User: What surface of the DUF6036 domain-containing protein from Aquificaceae does this 67-residue minibinder cover?

Target: MIDLLRQFVVETGKPLDIILVGAMALPFYHVKLRFTQDLDAEIKQGDIEELYSYLKAKGLESDLSENISGWSIISMPSGYRERSRVVYKDQLLTIRVLSPEDYIIMKLRRGTAQDIEDAIEVAIAQKVKKEDLEVLFEKVLKESIKDTALFNFRRIYQVFTEELGRKVYNQNRPMP

Starting binder: NIDDDVRRAIREYLRRTGFVDEDDLEDLVEDIYRAFRRKNPNPGRILHNLRRFLRYYVADRRFLRRQ

Co-folded model of the target and the binder:
């Protein structure tokens, strides 16, 4: 994936700065990459149409956006871009990922079974503290449009915390 | 123009998925359109978000119907 984006910036001669947000971001949290043919990203700098066409020609689907908060009624917590981490940088290419906490929130905005599993794996691998997640969760509730989707978001967050607690407890059990 | 494209795509999505009856279609199209544009106010780049927004919106409303 990094080599593919390197080729893109070499061929176009134009800078690209992105935040990876889908399954392709998982290795940067020390979570095993599961099979995916999608590259999902927020574009901080770069031509979305050129990148989309390039990725499509290489056999990859993509969701590329200037604003991933706009993918849902449930907003991303403010400051998520500033909290992002650079994971690769050269003269033309910068690749970032969300902070582990923001990535978890991002997955819980949709909250499918796979999303919750990904969020749990990131929380464990990155040793995310409950207190840090709660701060961002409360930001999302305060900053989002008042909509019934907030009810579902609260329930998804509760499911996540309960399943995470169960998995951590089972990992620490001394016997089968 | 772009707003008409967004409404058209929403309408096509709702018809394809069978999410709503034809009698309720146009009211729901407008409701979704307003929510989408409130979250995506920049008209130059909003179509890139539409597919994801629709999937999230419909999934959420189906969850509420089961309640």
């Amino acid at each position: 994936m990094i080599d593919l984006l390197r080729q893109f910036v070499v061929e176009t001669g134009k800078p690209l700065d992105i935040i990876l947000v889908g399954a392709m971001a998982l290795p940067f949290y020390h979570v095993k990459l599961r099979f995916t043919q999608d590259l999902d990203a927020e574009i901080k700098q770069g031509d979305i149409e050129e990148l989309y066409s390039y990725l499509k020609a290489k056999g990859l689907e993509s969701d590329l956006s200037e604003n991933i908060s706009g993918w849902s009624i449930i907003s991303m917590p403010s400051g998520y871009r500033e909290r992002s981490r650079v994971v690769y940088k050269d003269q033309l290419l910068t690749i970032r990922v969300l902070s582990p906490e923001d990535y978890i929130i991002m997955k819980l905005r949709r909250g499918t079974a796979q999303d919750i599993e990904d969020a749990i794996e990131v929380a464990i691998a990155q040793k995310v503290k409950k207190e840090d997640l709660e701060v961002l969760f409360e930001k999302v509730l305060k900053e989002s449009i008042k909509d019934t989707a907030l009810f579902n978001f609260r329930r998804i967050y509760q499911v996540f915390t309960e399943e995470l607690g169960r998995k951590v407890y089972n990992q620490n059990r001394p016997m089968p | 123009n772009i707003d008409d494209d967004v409404r058209r795509a929403i309408r096509e999505y709702l018809r394809r998925t069978g999410f709503v009856d034809e009698d309720d279609l146009e009211d729901l199209v407008e409701d979704i359109y307003r929510a989408f544009r409130r979250k995506n106010p920049n008209p130059g780049r909003i179509l890139h978000n539409l597919r994801r927004f629709l999937r999230y919106y419909v999934a959420d409303r189906r969850f509420l119907r089961r309640q």

Expert: It covers a hydrophobic patch around target W71, I73 and I145, bordered by polar groups including D40, E49, D63, S65 and D147. The binder's third helix supplies most contacts, helped by its second helix and the connecting loop. All structures and binding effects here are computed and would need experimental confirmation.

User: What happens with binder F to Q at position 53 and F to Y at position 63?

Expert: Both sit in helix 3, where F53 rests against target W71, S72 and I73, and F63 against N152 and R155. The modelled interaction gets weaker. The pose shifts, Q53 keeps only W71, and Y63 hydrogen-bonds to target T148. Losing aromatic cover over the patch probably hurts, though neither mutation is isolated.

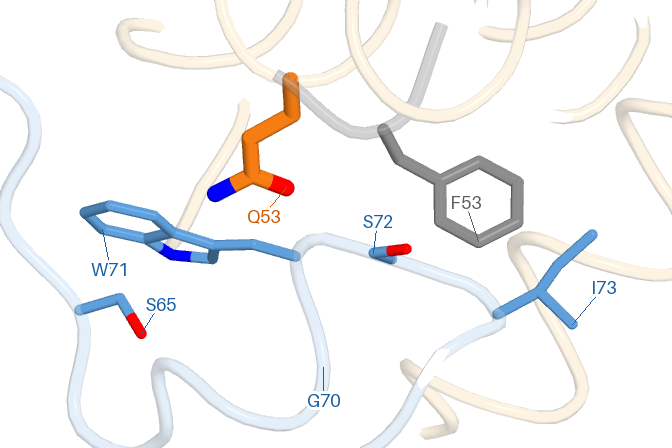
F to Q at position 53 near target W71 and I73, with the old side chain gray, the new one orange and target residues blue. Only one of the repeated predictions is pictured each time, with dashes for its possible hydrogen bonds; some don't hold up in repeat predictions, and the text doesn't count them.

User: And N to H at position 40 with D to Q at position 60?

Expert: Loop residue N40 hydrogen-bonds to the target's G70 backbone, while D60 in helix 3 bonds to target N152 and lies near acidic D147. Predicted binding is about the same, so the starting design remains the incumbent. H40 preserves its bond, and Q60 adds target R109 and I156. Contacts lost elsewhere may offset these gains.

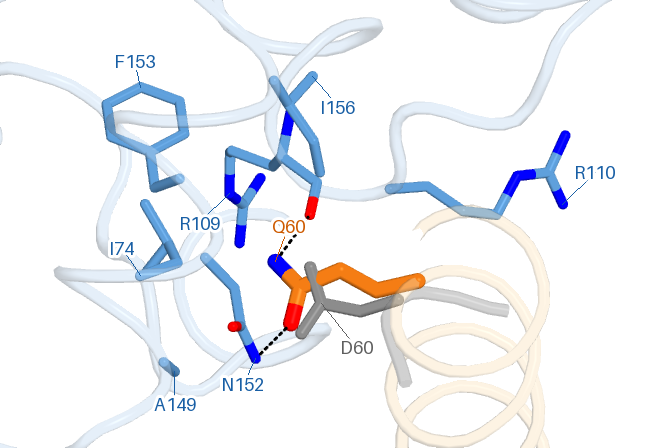
D to Q at position 60 near target R109, N152 and I156, with the old binder laid onto the new pose.

User: What about N to Q at position 49?

Expert: N49, in helix 3, hydrogen-bonds to target S65, W71 and the N67 backbone. The variant is predicted to bind more tightly and becomes the incumbent. Q49 has the same bonding partners, and binder F63 gains target I156. The longer amide may reach those partners with better geometry.

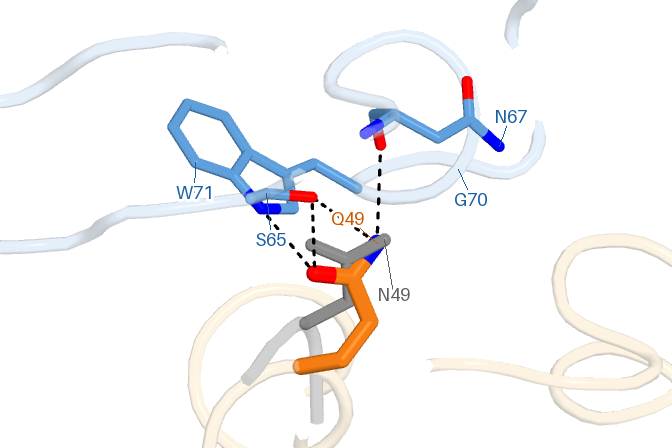
N to Q at position 49 beside target S65, N67 and W71.

User: How does R to I at position 45 fare with L to V at position 64?

Expert: In the incumbent, loop residue R45 lies against target I48 and forms a salt bridge with E49, while L64 in helix 3 touches target N152. This is a much poorer predicted binder. Both shorter replacements only graze those partners, suggesting a cost from lost reach and charge pairing.

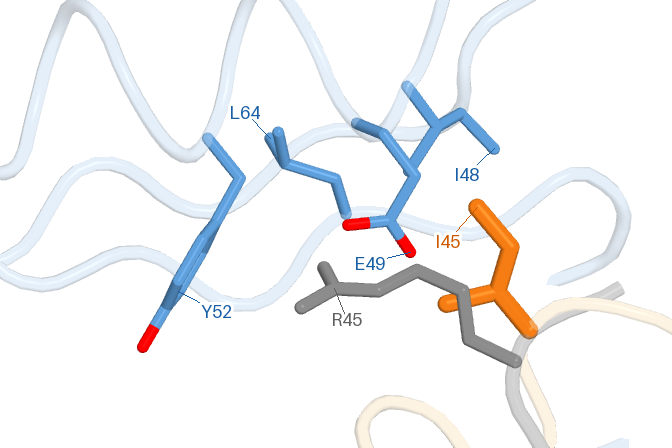
R to I at position 45 near target I48 and E49.

User: What does Q to R at position 49 do?

Expert: Q49 holds the hydrogen bonds to target S65, N67 and W71. With arginine, the modelled interaction weakens. R49 trades them for a salt bridge to target E66, and binder R51 loses its bridge to target D63. One charge pair apparently cannot replace a fitted amide network.

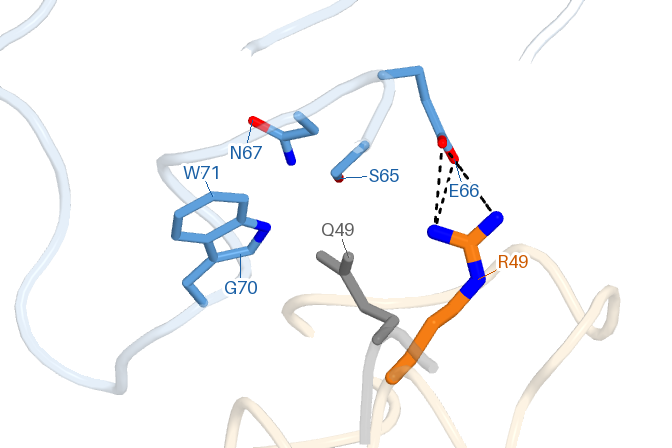
Q to R at position 49 beside target S65, E66 and W71.

User: And K to H at position 39 with R to H at position 45?

Expert: K39, in helix 2, touches target G70, I73 and I145 and bonds to S75, while R45 pairs with target E49. The design is predicted to bind more weakly. H39 loses G70 and S75, and H45 exchanges the salt bridge for a hydrogen bond to target E66. Shorter, mostly neutral histidine may suit either site poorly.

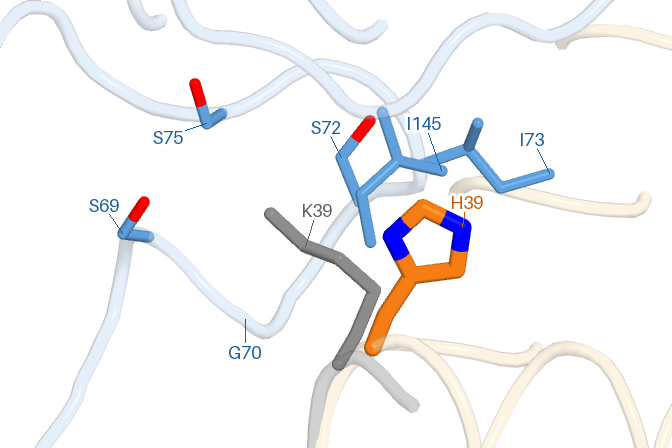
K to H at position 39 near target I73, S75 and I145.

User: What about R to K at position 45 alone?

Expert: R45 spans target I48 and E49. Lysine makes a poorer predicted binder and finds no lasting target contact. Charge alone therefore seems insufficient, and arginine's longer reach and flat guanidinium group probably matter.

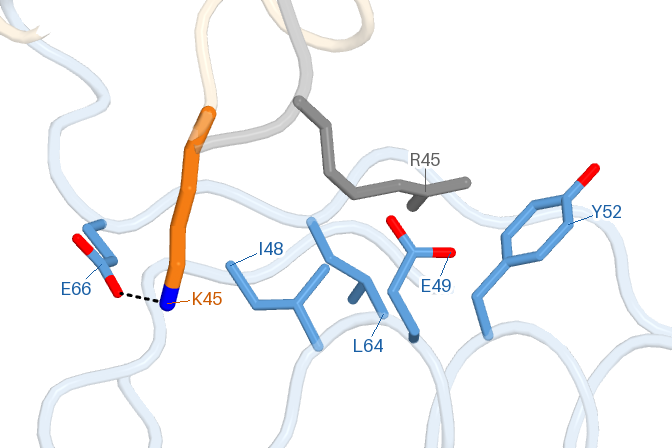
R to K at position 45 near target I48, E49 and E66.

User: How about K to R at position 39 with R to H at position 61?

Expert: K39 contacts target G70, I73, S75 and I145, while R61 in helix 3 pairs with target D147 and bonds to T148. The modelled interaction gets stronger, and both mutations carry forward. R39 hydrogen-bonds to target S69 and the S69 and S72 backbones. H61 bonds to target D147 and touches A149, and binder D60 switches from target N152 to S72. Arginine's multiple donors plausibly suit that backbone, but either mutation could contribute.

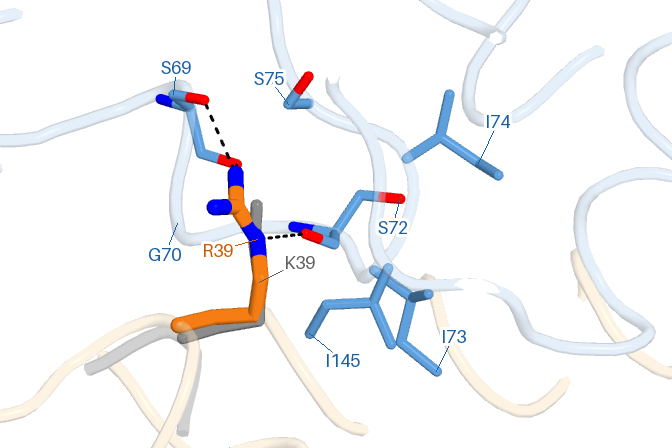
K to R at position 39 beside target S69, S72 and I73.

User: What follows from R to E at position 45 and R to V at position 62?

Expert: R45 pairs with target E49, while R62 in helix 3 only brushes target R110, G111, N152 and I156. Predicted binding is far weaker. E45 lands against target E66, and V62 has no stable partner. Replacing a salt bridge with repulsion between acids is the likeliest cause.

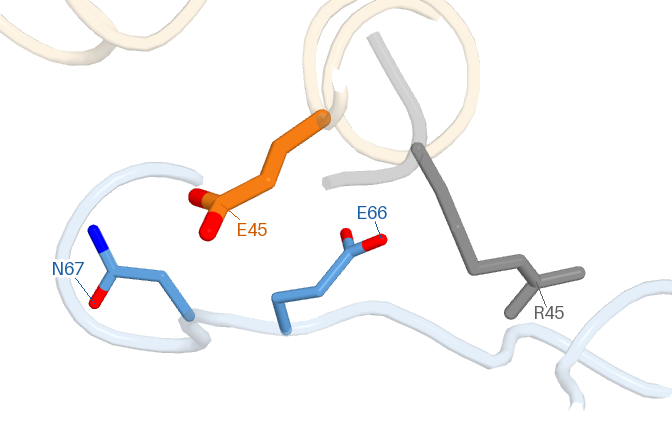
R to E at position 45 near target E66 and N67, with the old binder laid onto the new pose.

User: And A to L at position 35 with R to K at position 52?

Expert: A35, in helix 2, touches target I73. R52, in helix 3, bridges target D40 and D63 and leans on W71. This is a better predicted binder and the new incumbent. L35 reaches target I145 as well, while K52 keeps arginine's contacts. Fuller hydrophobic packing may explain the gain, although this trial does not separate the mutations.

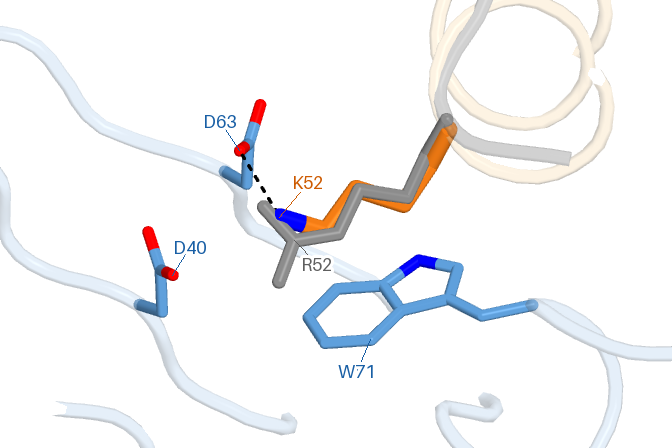
R to K at position 52 beside target D40, D63 and W71.

User: What about R to M at position 39 with G to N at position 44?

Expert: R39 bonds to target S69 and S72, and loop residue G44 scarcely meets target E66. The modelled interaction gets weaker. M39 still rests on target I73, S75 and I145 but makes no hydrogen bonds, while the N44 backbone bonds to E66. Packing alone seems inadequate at position 39, though replacing a flexible glycine could also cost something.

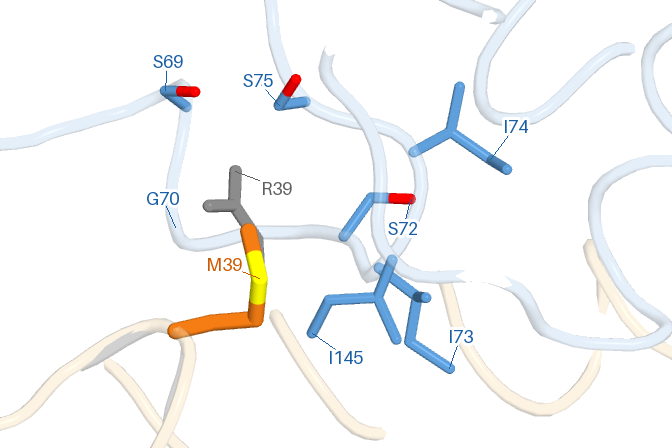
R to M at position 39 near target S69, S72 and I73.

User: How does K to R at position 52 fare with R to L at position 62?

Expert: K52 bridges target D40 and D63, and R62 skims the surface around target R110. The pair is predicted to bind more weakly. R52 keeps the same partners, L62 has no steady one, and binder D60 loses its bond to target S72. The contacts do not reveal which mutation is responsible.

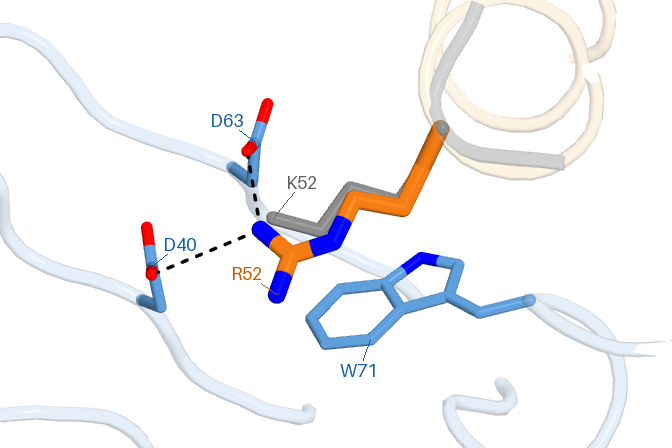
K to R at position 52 beside target D40, D63 and W71.

User: And R to K at position 39 with F to I at position 53?

Expert: R39 bonds to target S69 and S72, and F53 covers target S72 and I73. The result is a far poorer predicted binder. Its placement is too uncertain to assign new contacts. Disturbing two supports on the same target segment may be the reason, but that is tentative.

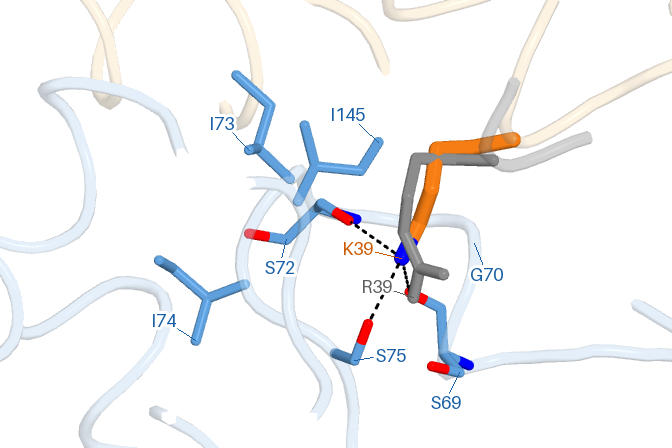
R to K at position 39, with target S69, S72 and I73.

User: What does L to R at position 35 do?

Expert: L35 nestles against target I73 and I145. Predicted binding hardly changes, so leucine stays. R35 keeps I73 and swaps I145 for a salt bridge to target D147, apparently an even trade where the hydrophobic patch meets an acid.

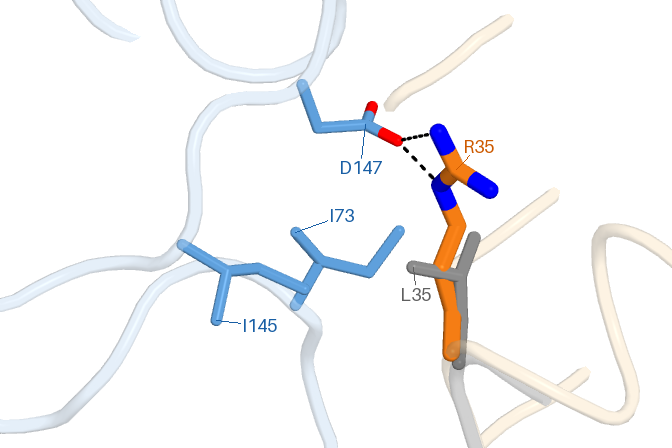
L to R at position 35 near target I73, I145 and D147.

User: How about F to Y at position 19 with H to Y at position 61?

Expert: Loop residue F19 has no regular target contact, while H61 engages target D147 and A149. The modelled interaction weakens. Neither tyrosine holds a target contact, and binder R39 and D60 lose some of theirs. The larger ring may fit poorly at position 61, though an indirect effect from position 19 remains possible.

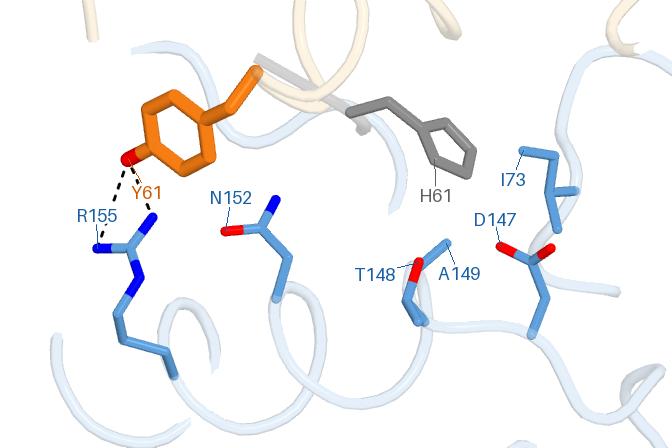
H to Y at position 61 near target D147 and A149.

User: And Q to M at position 49 with R to E at position 62?

Expert: Q49 bonds to target S65, N67 and W71, while R62 only grazes the target. This variant is predicted to bind more weakly. M49 touches S65 and W71 without hydrogen bonds, and E62 has no settled partner. Losing the amide is a likely cause, consistent with the arginine trial at position 49.

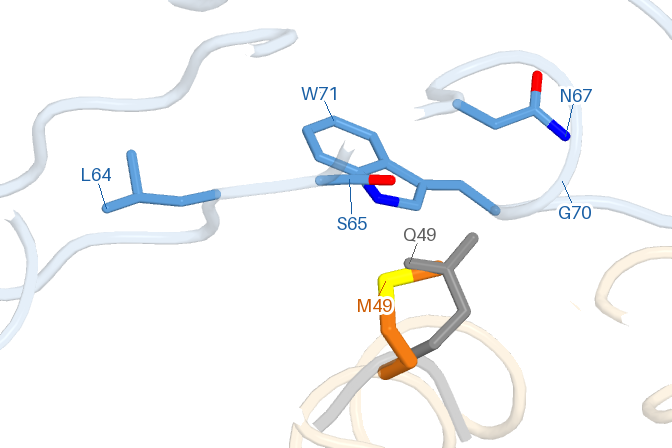
Q to M at position 49 beside target S65, N67 and W71.

User: What about R to E at position 51?

Expert: In the incumbent, R51 in helix 3 forms a salt bridge with target D63. The modelled interaction is essentially unchanged, so arginine stays. E51 makes no persistent target contact. The bridge seems dispensable, perhaps because binder K52 also engages D63.

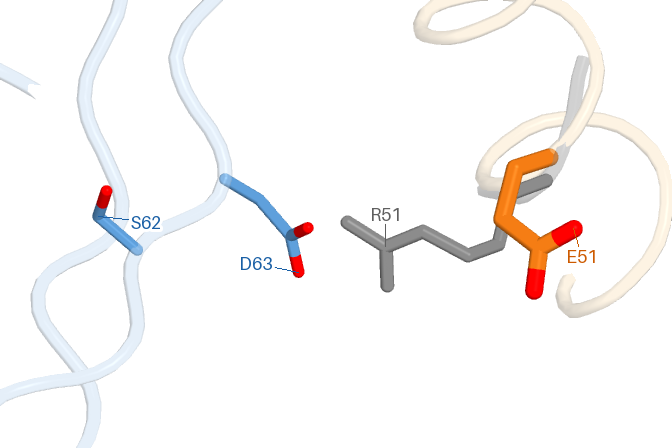
R to E at position 51 near target S62 and D63.

User: Which design comes out best overall?

Expert: The best predicted binder is: NIDDDVRRAIREYLRRTGFVDEDDLEDLVEDIYRLFRRRNPNPGRILHQLRKFLRYYVADHRFLRRQ

It carries A to L at position 35, K to R at position 39, N to Q at position 49, R to K at position 52 and R to H at position 61. It is predicted to bind far more tightly than the start, with a confidently modelled interface.

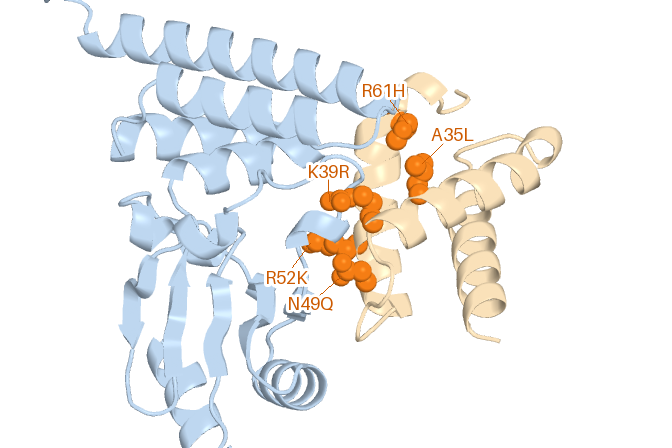
The final complex, with the target pale blue, the binder pale orange and side chains that differ from the start as orange spheres.

User: So what does this target want from a binder?

Expert: The predictions favor long hydrogen-bonding side chains around a hydrophobic center. The clearest cases are glutamine at binder position 49, for target S65, N67 and W71, and arginine at position 45, for target I48 and E49.

Paired mutations suggest arginine at position 39 for the target's S69 and S72 backbones, phenylalanine at 53 over target I73, lysine at 52 between target D40 and D63, and histidine at 61 beside target D147. Position 35 accepts leucine or arginine, and position 51 tolerates charge reversal.

The predictions argue against shortening position 45 or making it acidic, and against removing the amide at 49. Less certainly, they disfavor giving up the hydrogen bonds at 39 or the aromatic ring at 53.